# Reading the interface of a minibinder for pyridoxamine 5'-phosphate oxidase

The binder covers a patch of pyridoxamine 5'-phosphate oxidase from Eubacteriales where a helix lies beside a short strand and its adjoining loop. This surface mixes nonpolar side chains with hydroxyl groups, exposed backbone and charged residues.

Target sequence: MASIYDIKHIINDPKTVKVVGTVGIDGVPHTVVKQSIHVNDEGNIEYVELFESSKSYRNITGSLWYNKKVSILVYNGNNESYEIVGEPTKILVAGREYEKVYTKTLEEKGFDIAAVITIVPNSIEDQSPKEKFAEQEKTRIFFTHLDRLSKDNNI

Starting minibinder, 71 residues: MRLEIEIPDSLVASMSPKQRRRFDHFITKLMLLVIQANQVDPGDEDYAYIARTAEETMDEFRKFLAAVAAQ

All structures and outcomes here are computed from predicted interfaces, not measured. Each trial mutates the parent sequence, meaning the best design so far, and every mutation is in the binder.

## Trial 1: H25F+I35V

Binder His25 hydrogen-bonds to target Glu52, and Ile35, also on the binder's second helix, touches target Leu64. What happens with phenylalanine and valine in their places?

Result: The ranking is about level, and the parent sequence stays. Phe25 meets Glu52 without a hydrogen bond and Val35 makes no steady contact, suggesting that neither lost interaction matters much here.

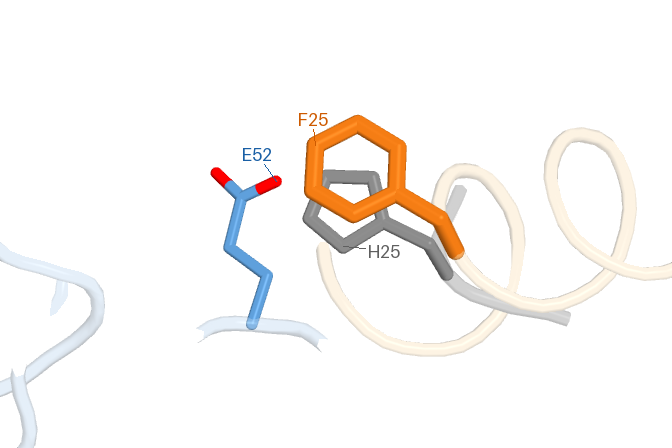
H25F beside target Glu52, with the old side chain gray, the new one orange and target residues blue. These views use one predicted model apiece and draw its polar contacts as dashes; the text counts only contacts that most of the models share.

## Trial 2: Y49M

Tyr49, on the binder's third helix, lies against target Gly95 and Arg96. How does a flexible methionine compare with the ring?

Result: The modelled interaction gets far stronger, and Y49M is carried forward. Met49 keeps both contacts and reaches target Glu99, while binder His25 loses its hydrogen bond. The slimmer chain probably fits this surface more easily.

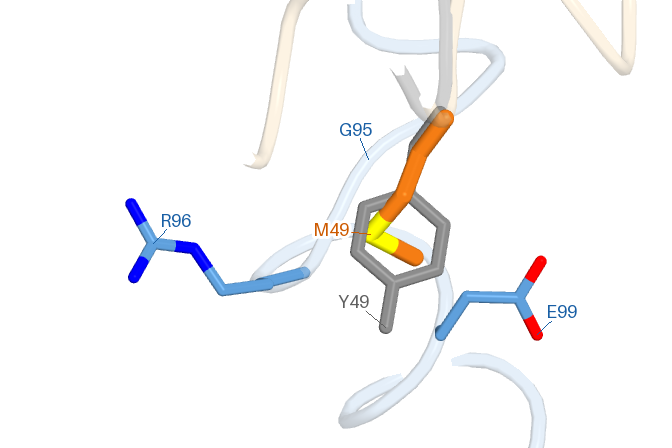
Y49M with target Gly95, Arg96 and Glu99.

## Trial 3: Q36K

Gln36, on the second helix, touches target Leu92 and hydrogen-bonds to the target backbone at Val93 and Ala94. What does lysine do here?

Result: The variant ranks lower and is dropped. Lys36 only grazes Leu92, although binder His25 regains its hydrogen bond. An amide both donates and accepts hydrogen bonds, which may suit this backbone better than lysine's donor-only tip.

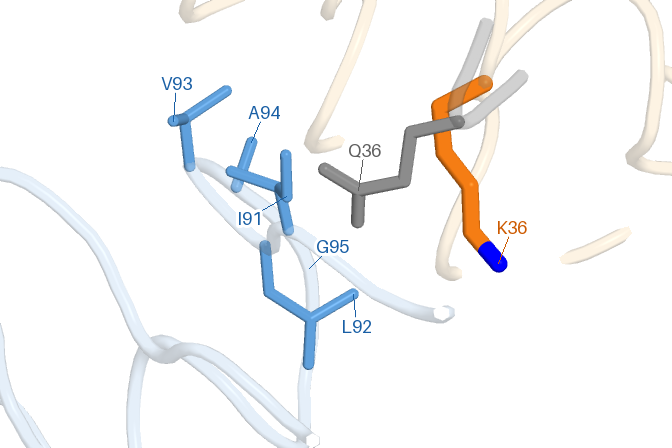
Q36K along target residues Ile91 to Gly95.

## Trial 4: E45P

Early in the third helix, Glu45 forms a salt bridge with target Arg96. How does a rigid, uncharged proline fare?

Result: The score hardly moves, so Glu45 remains. Pro45 still touches Arg96, and binder His25 again bonds to target Glu52. This salt bridge seems dispensable, perhaps because binder Asp44 and Asp46 pair with the same arginine.

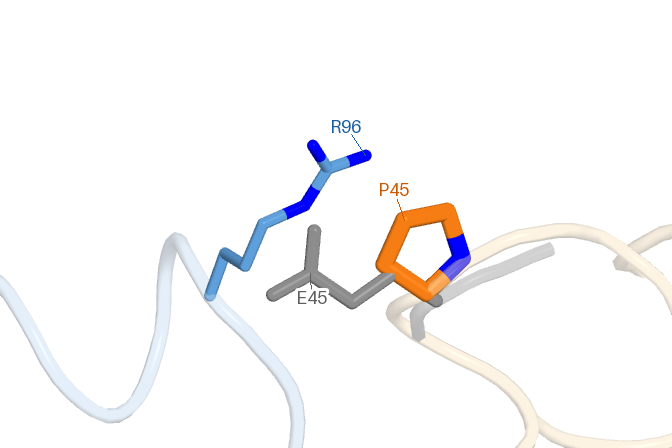
E45P next to target Arg96.

## Trial 5: L32V+D46Y

Leu32, on the second helix, rests against target Ile91 and Val93. Asp46, on the third, forms a salt bridge with target Arg96 and hydrogen-bonds to its backbone. What follows when they become valine and tyrosine?

Result: The pair ranks far worse and is discarded. The binder cannot be placed with confidence, so no new contacts can be read, and either mutation could be responsible.

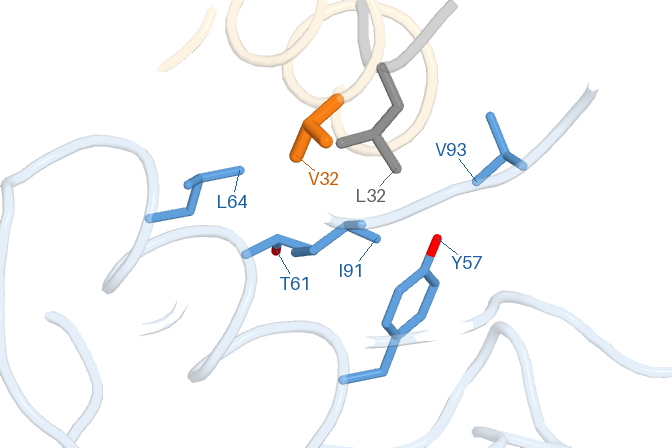
L32V among target Tyr57, Thr61, Leu64, Ile91 and Val93.

## Trial 6: I35Y+D46F

Binder Ile35 now only brushes target Leu64, while Asp46 holds target Arg96. What do aromatic rings at both positions bring?

Result: This design is far inferior by the score and is also rejected. Again the prediction finds no reliable placement. Both this trial and the previous one remove Asp46, which suggests that its carboxylate matters, though neither isolates it.

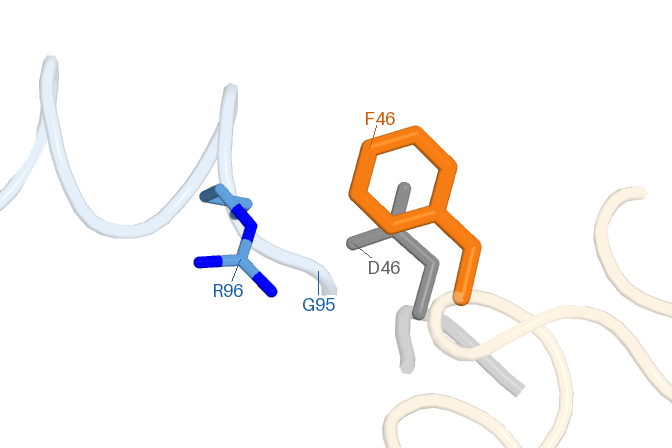
D46F with target Gly95 and Arg96.

## Trial 7: D44E

Asp44, in the loop between the binder's second and third helices, forms a salt bridge with target Arg96. Does a longer acid change anything?

Result: The rank is essentially unchanged, and Asp44 stays. Glu44 has no steady partner, while binder Ile35 settles against target Leu64 and binder Gln39 bonds to the backbone of target Thr89. These shifts may offset each other.

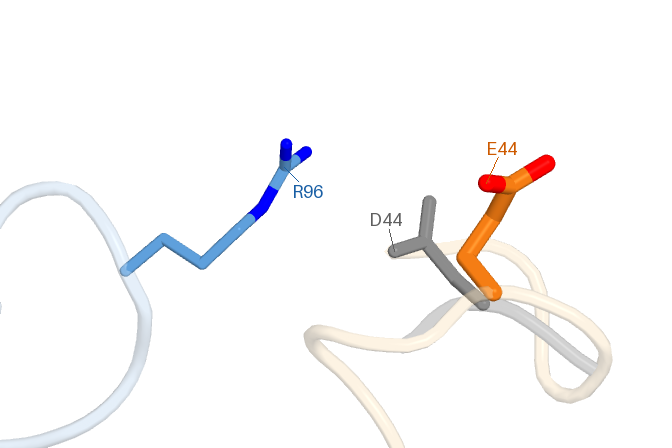
D44E near target Arg96.

## Trial 8: H25Q+L32N

Binder His25 touches target Glu52 and Ser53, and Leu32 meets the target's nonpolar Ile91 and Val93. What is the effect of an amide at each position?

Result: The pair is computed to be favorable and joins the parent sequence. Gln25 keeps the same neighbors. Asn32 retains leucine's contacts and adds hydrogen bonds to target Tyr57 and Thr61. Binder Thr28, Met31 and Ile35 also gain contact with target Tyr57, Thr61 and Leu64, respectively. The new bonds may draw the two helices together, but this trial alone cannot separate the mutations.

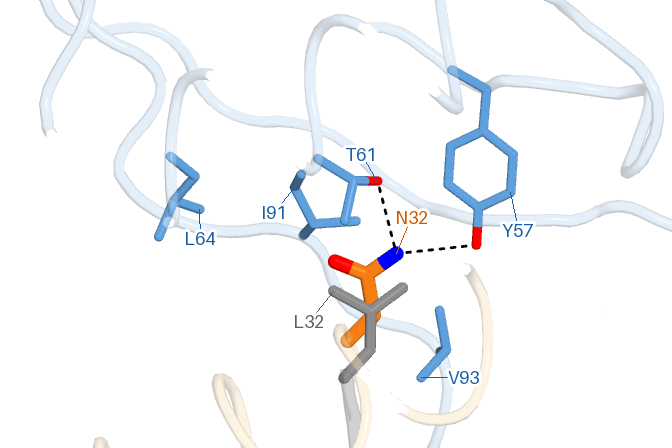
L32N among target Tyr57, Thr61, Leu64, Ile91 and Val93.

## Trial 9: N32D

Binder Asn32 hydrogen-bonds to target Tyr57 and Thr61. How does aspartate, similar in shape but charged, compare?

Result: The two rank about equally, and Asn32 is retained. Asp32 makes both hydrogen bonds, and binder Arg22 gains a salt bridge with target Glu52. A short hydrogen-bond acceptor appears to suit the site, charged or not.

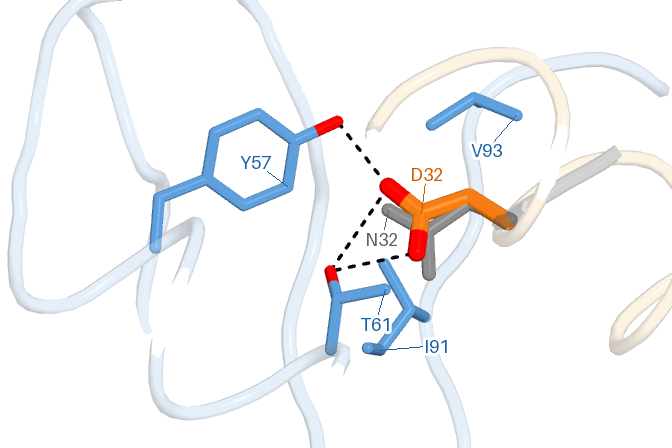
N32D with target Tyr57, Thr61, Ile91 and Val93.

## Trial 10: N32L+M49L

Binder Asn32 bonds to target Tyr57 and Thr61, while Met49 lies across target Gly95, Arg96 and Glu99. What if both become leucine?

Result: The modelled interaction gets weaker, so neither mutation is kept. Leu49 preserves methionine's contacts, but Leu32 touches only target Ile91 and Val93, and binder Gln25, Thr28 and Met31 lose contacts. The missing hydrogen bonds are the likelier cause, though Leu49 may contribute.

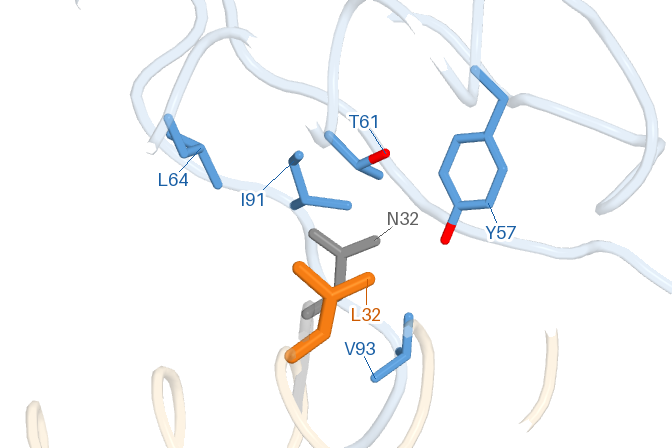
N32L among target Tyr57, Thr61, Leu64, Ile91 and Val93.

## Trial 11: Q36V

Binder Gln36 reaches past target Leu92 to the backbone of Val93 and Ala94. How does a compact, nonpolar valine serve?

Result: It ranks far lower, and Gln36 stays. Val36 touches Leu92, but its side chain cannot hydrogen-bond. Binder Arg22 gains its salt bridge, while Gln25 leaves target Ser53. As with lysine, losing the backbone bonds probably explains the drop.

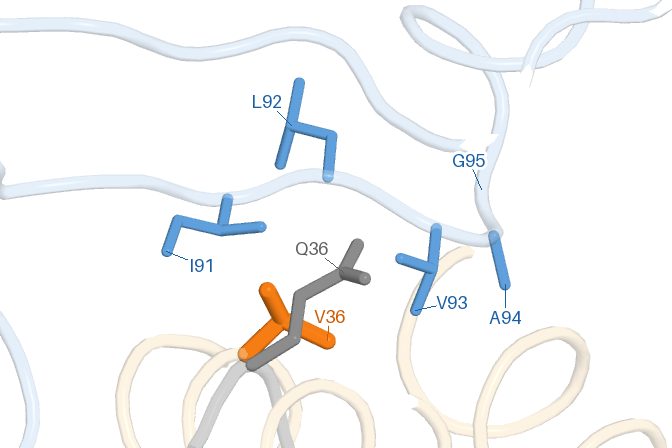
Q36V along target residues Ile91 to Gly95.

## Trial 12: Q25H

Binder Gln25 sits against target Glu52 and Ser53. What does restoring histidine do?

Result: The change is computed to be neutral and is not adopted. His25 hydrogen-bonds to Glu52, and binder Met49 loses touch with target Glu99. Since either residue serves at position 25, L32N probably supplies the gain in trial 8.

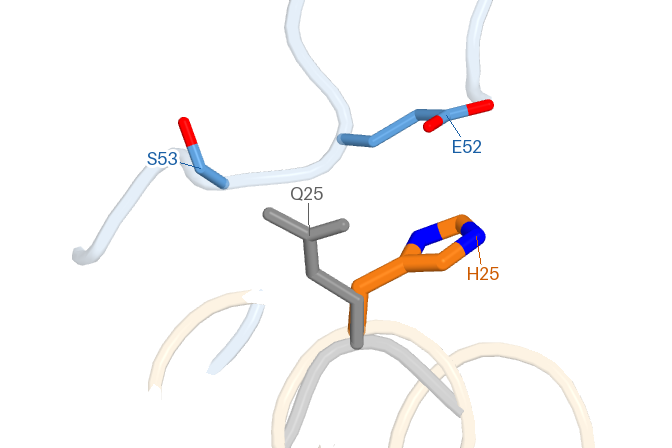
Q25H beside target Glu52 and Ser53.

## Trial 13: D44E

Binder Asp44 still pairs with target Arg96. How does glutamate behave now that the parent sequence carries Gln25 and Asn32?

Result: The ranking again holds steady, leaving Asp44 in place. Glu44 makes no lasting target contact, so this salt bridge appears to add little.

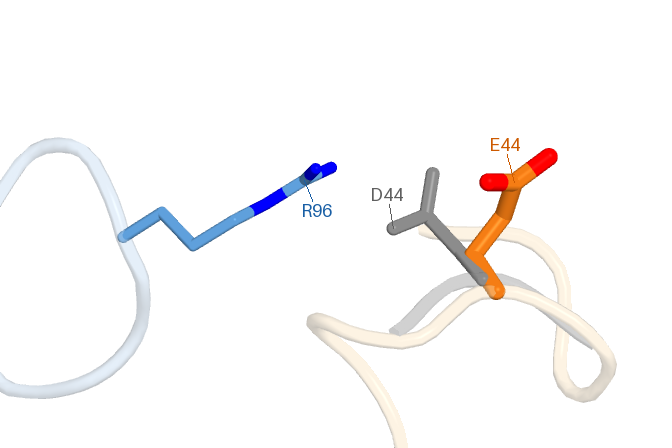
D44E with target Arg96.

## Trial 14: N32M+Q39F

Binder Asn32 bonds to target Tyr57 and Thr61, and Gln39, farther along the second helix, to the backbone of target Thr89. What comes of methionine and phenylalanine here?

Result: The combination is computed to be strongly unfavorable and is set aside. Met32 touches target Thr61, Ile91 and Val93 without hydrogen bonds, Phe39 finds no steady partner, and binder Gln25 and Ile35 lose contacts. The lost polar bonds may be responsible, but each mutation's share is unknown.

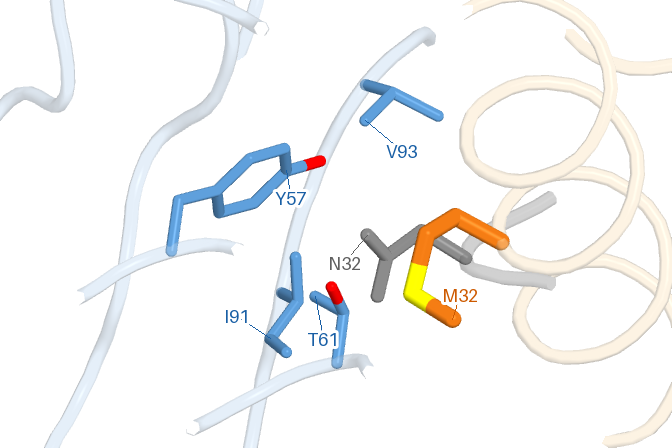
N32M with target Tyr57, Thr61, Ile91 and Val93.

## Trial 15: I35H

Binder Ile35 leans on target Leu64 and Trp65. How does histidine's polar ring fare against them?

Result: The variant ranks higher and becomes the parent sequence. His35 keeps both neighbors, the backbone of binder Met31 gains a hydrogen bond to Trp65, and binder Arg22 pairs with target Glu52. Binder Gln39 loses its bond to target Thr89. The flat ring may let the helix sit better against the tryptophan.

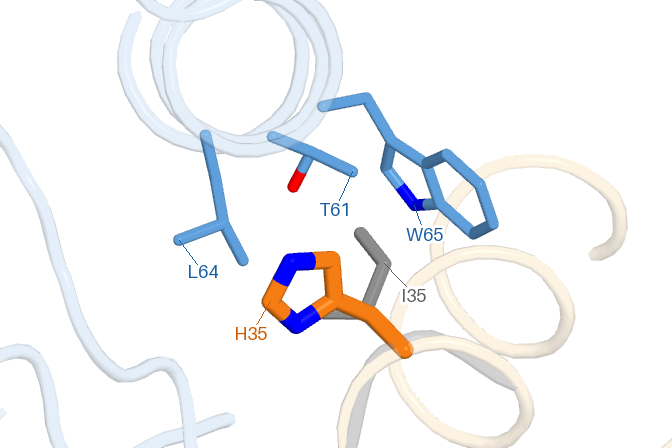
I35H beside target Thr61, Leu64 and Trp65.

## Trial 16: N32F

Binder Asn32 bonds to target Tyr57 and Thr61 while touching Ile91 and Val93. What does a large nonpolar ring do in this mixed site?

Result: Phenylalanine is inferior by the score and is not kept. It touches all those residues plus target Ile60 and Leu64, but makes no hydrogen bonds. Binder Met31 loses its bond to target Trp65, and binder Val34 and His35 lose contact with that ring. These losses seem to outweigh new polar contacts from binder Lys29 and Gln39.

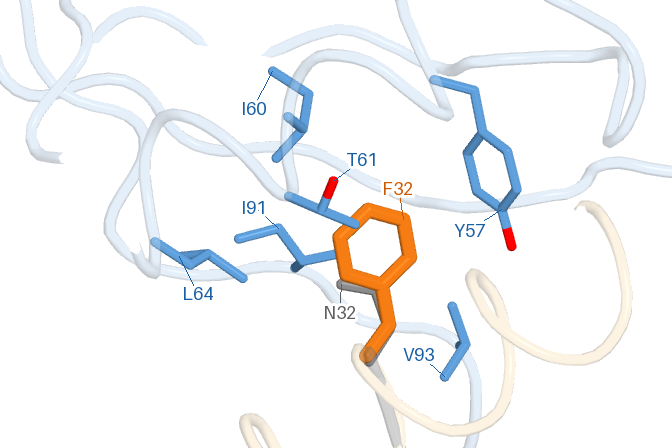
N32F among target Tyr57, Ile60, Thr61, Leu64, Ile91 and Val93.

## Trial 17: M31V+D44W

Met31, on the second helix, lies against target Thr61 and Trp65, and Asp44 pairs with target Arg96. What happens when the first shrinks to valine and the second grows to tryptophan?

Result: The design ranks worse, and the parent sequence stands. Val31 scarcely reaches its neighbors, Trp44 has no steady contact, and binder Glu45 sits less snugly against Arg96. Because D44E loses the salt bridge at little cost, the shorter Val31 is a plausible cause, though tryptophan's bulk could also matter.

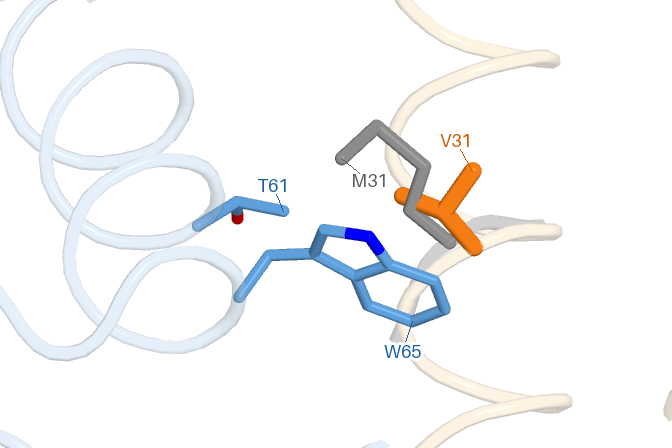
M31V with target Thr61 and Trp65.

## Trial 18: K29F

Lys29, on the second helix, lightly brushes target Glu52, Tyr57 and Val93. Does phenylalanine make a difference?

Result: The modelled interaction is about as strong as before, so Lys29 remains. Phe29 rests on Val93 while binder Thr53 loses contact with target Ala94, possibly an even trade.

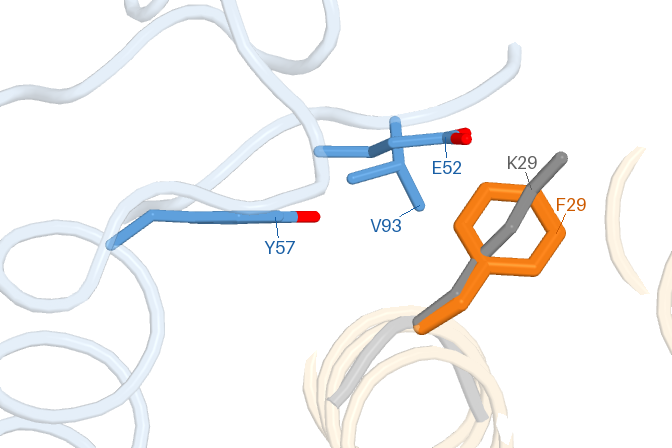
K29F near target Glu52, Tyr57 and Val93.

## Trial 19: E45Q

Binder Glu45 forms a salt bridge with target Arg96. How does its neutral counterpart, glutamine, compare?

Result: It ranks alongside the parent sequence and is not carried forward. Gln45 touches and hydrogen-bonds to Arg96, while binder Arg22 and Asp24 lose their salt bridges to target Glu52 and Arg58. As with proline, charge at position 45 seems optional.

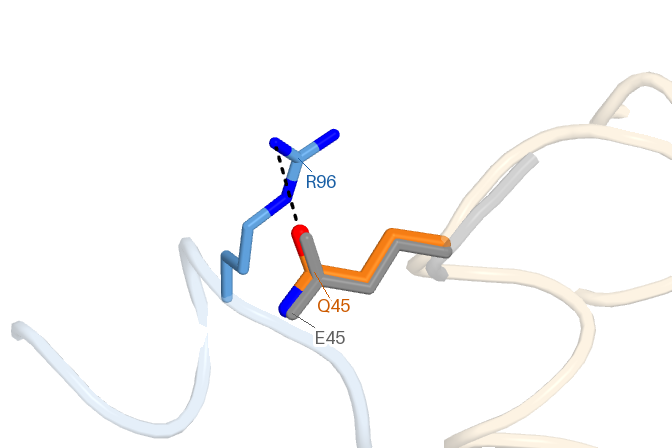
E45Q next to target Arg96.

## The design with H25Q+L32N+I35H+Y49M

The best design overall comes from trial 15. It ranks far above the start, and its interface is predicted with confidence.

Final sequence: MRLEIEIPDSLVASMSPKQRRRFDQFITKLMNLVHQANQVDPGDEDYAMIARTAEETMDEFRKFLAAVAAQ

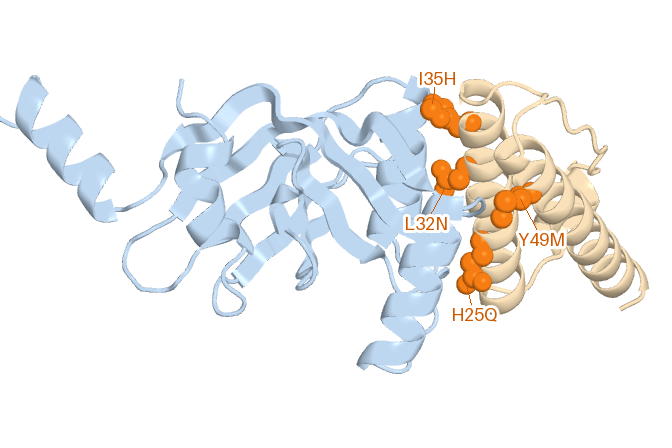
The whole final complex, with the target pale blue, the binder pale orange and side chains that differ from the start as orange spheres.

## What this target wants from a binder

The predictions favor well-placed hydrogen bonds from the binder's second helix. Gln36 engages the target backbone at Val93 and Ala94, and asparagine or aspartate at position 32 engages target Tyr57 and Thr61. Nearby, they favor His35, and probably Met31, against target Trp65.

On the third helix, they favor methionine over tyrosine at position 49. Asp46 looks worth keeping opposite target Arg96, although it is only tested alongside other mutations. Binder positions 25, 29, 44 and 45 tolerate the single substitutions tried.

The predictions argue against lysine or valine at position 36, nonpolar residues at 32 and, less certainly, aromatic rings at 46. On this surface, they favor keeping the central hydrogen bonds over touching more of the target with a larger side chain.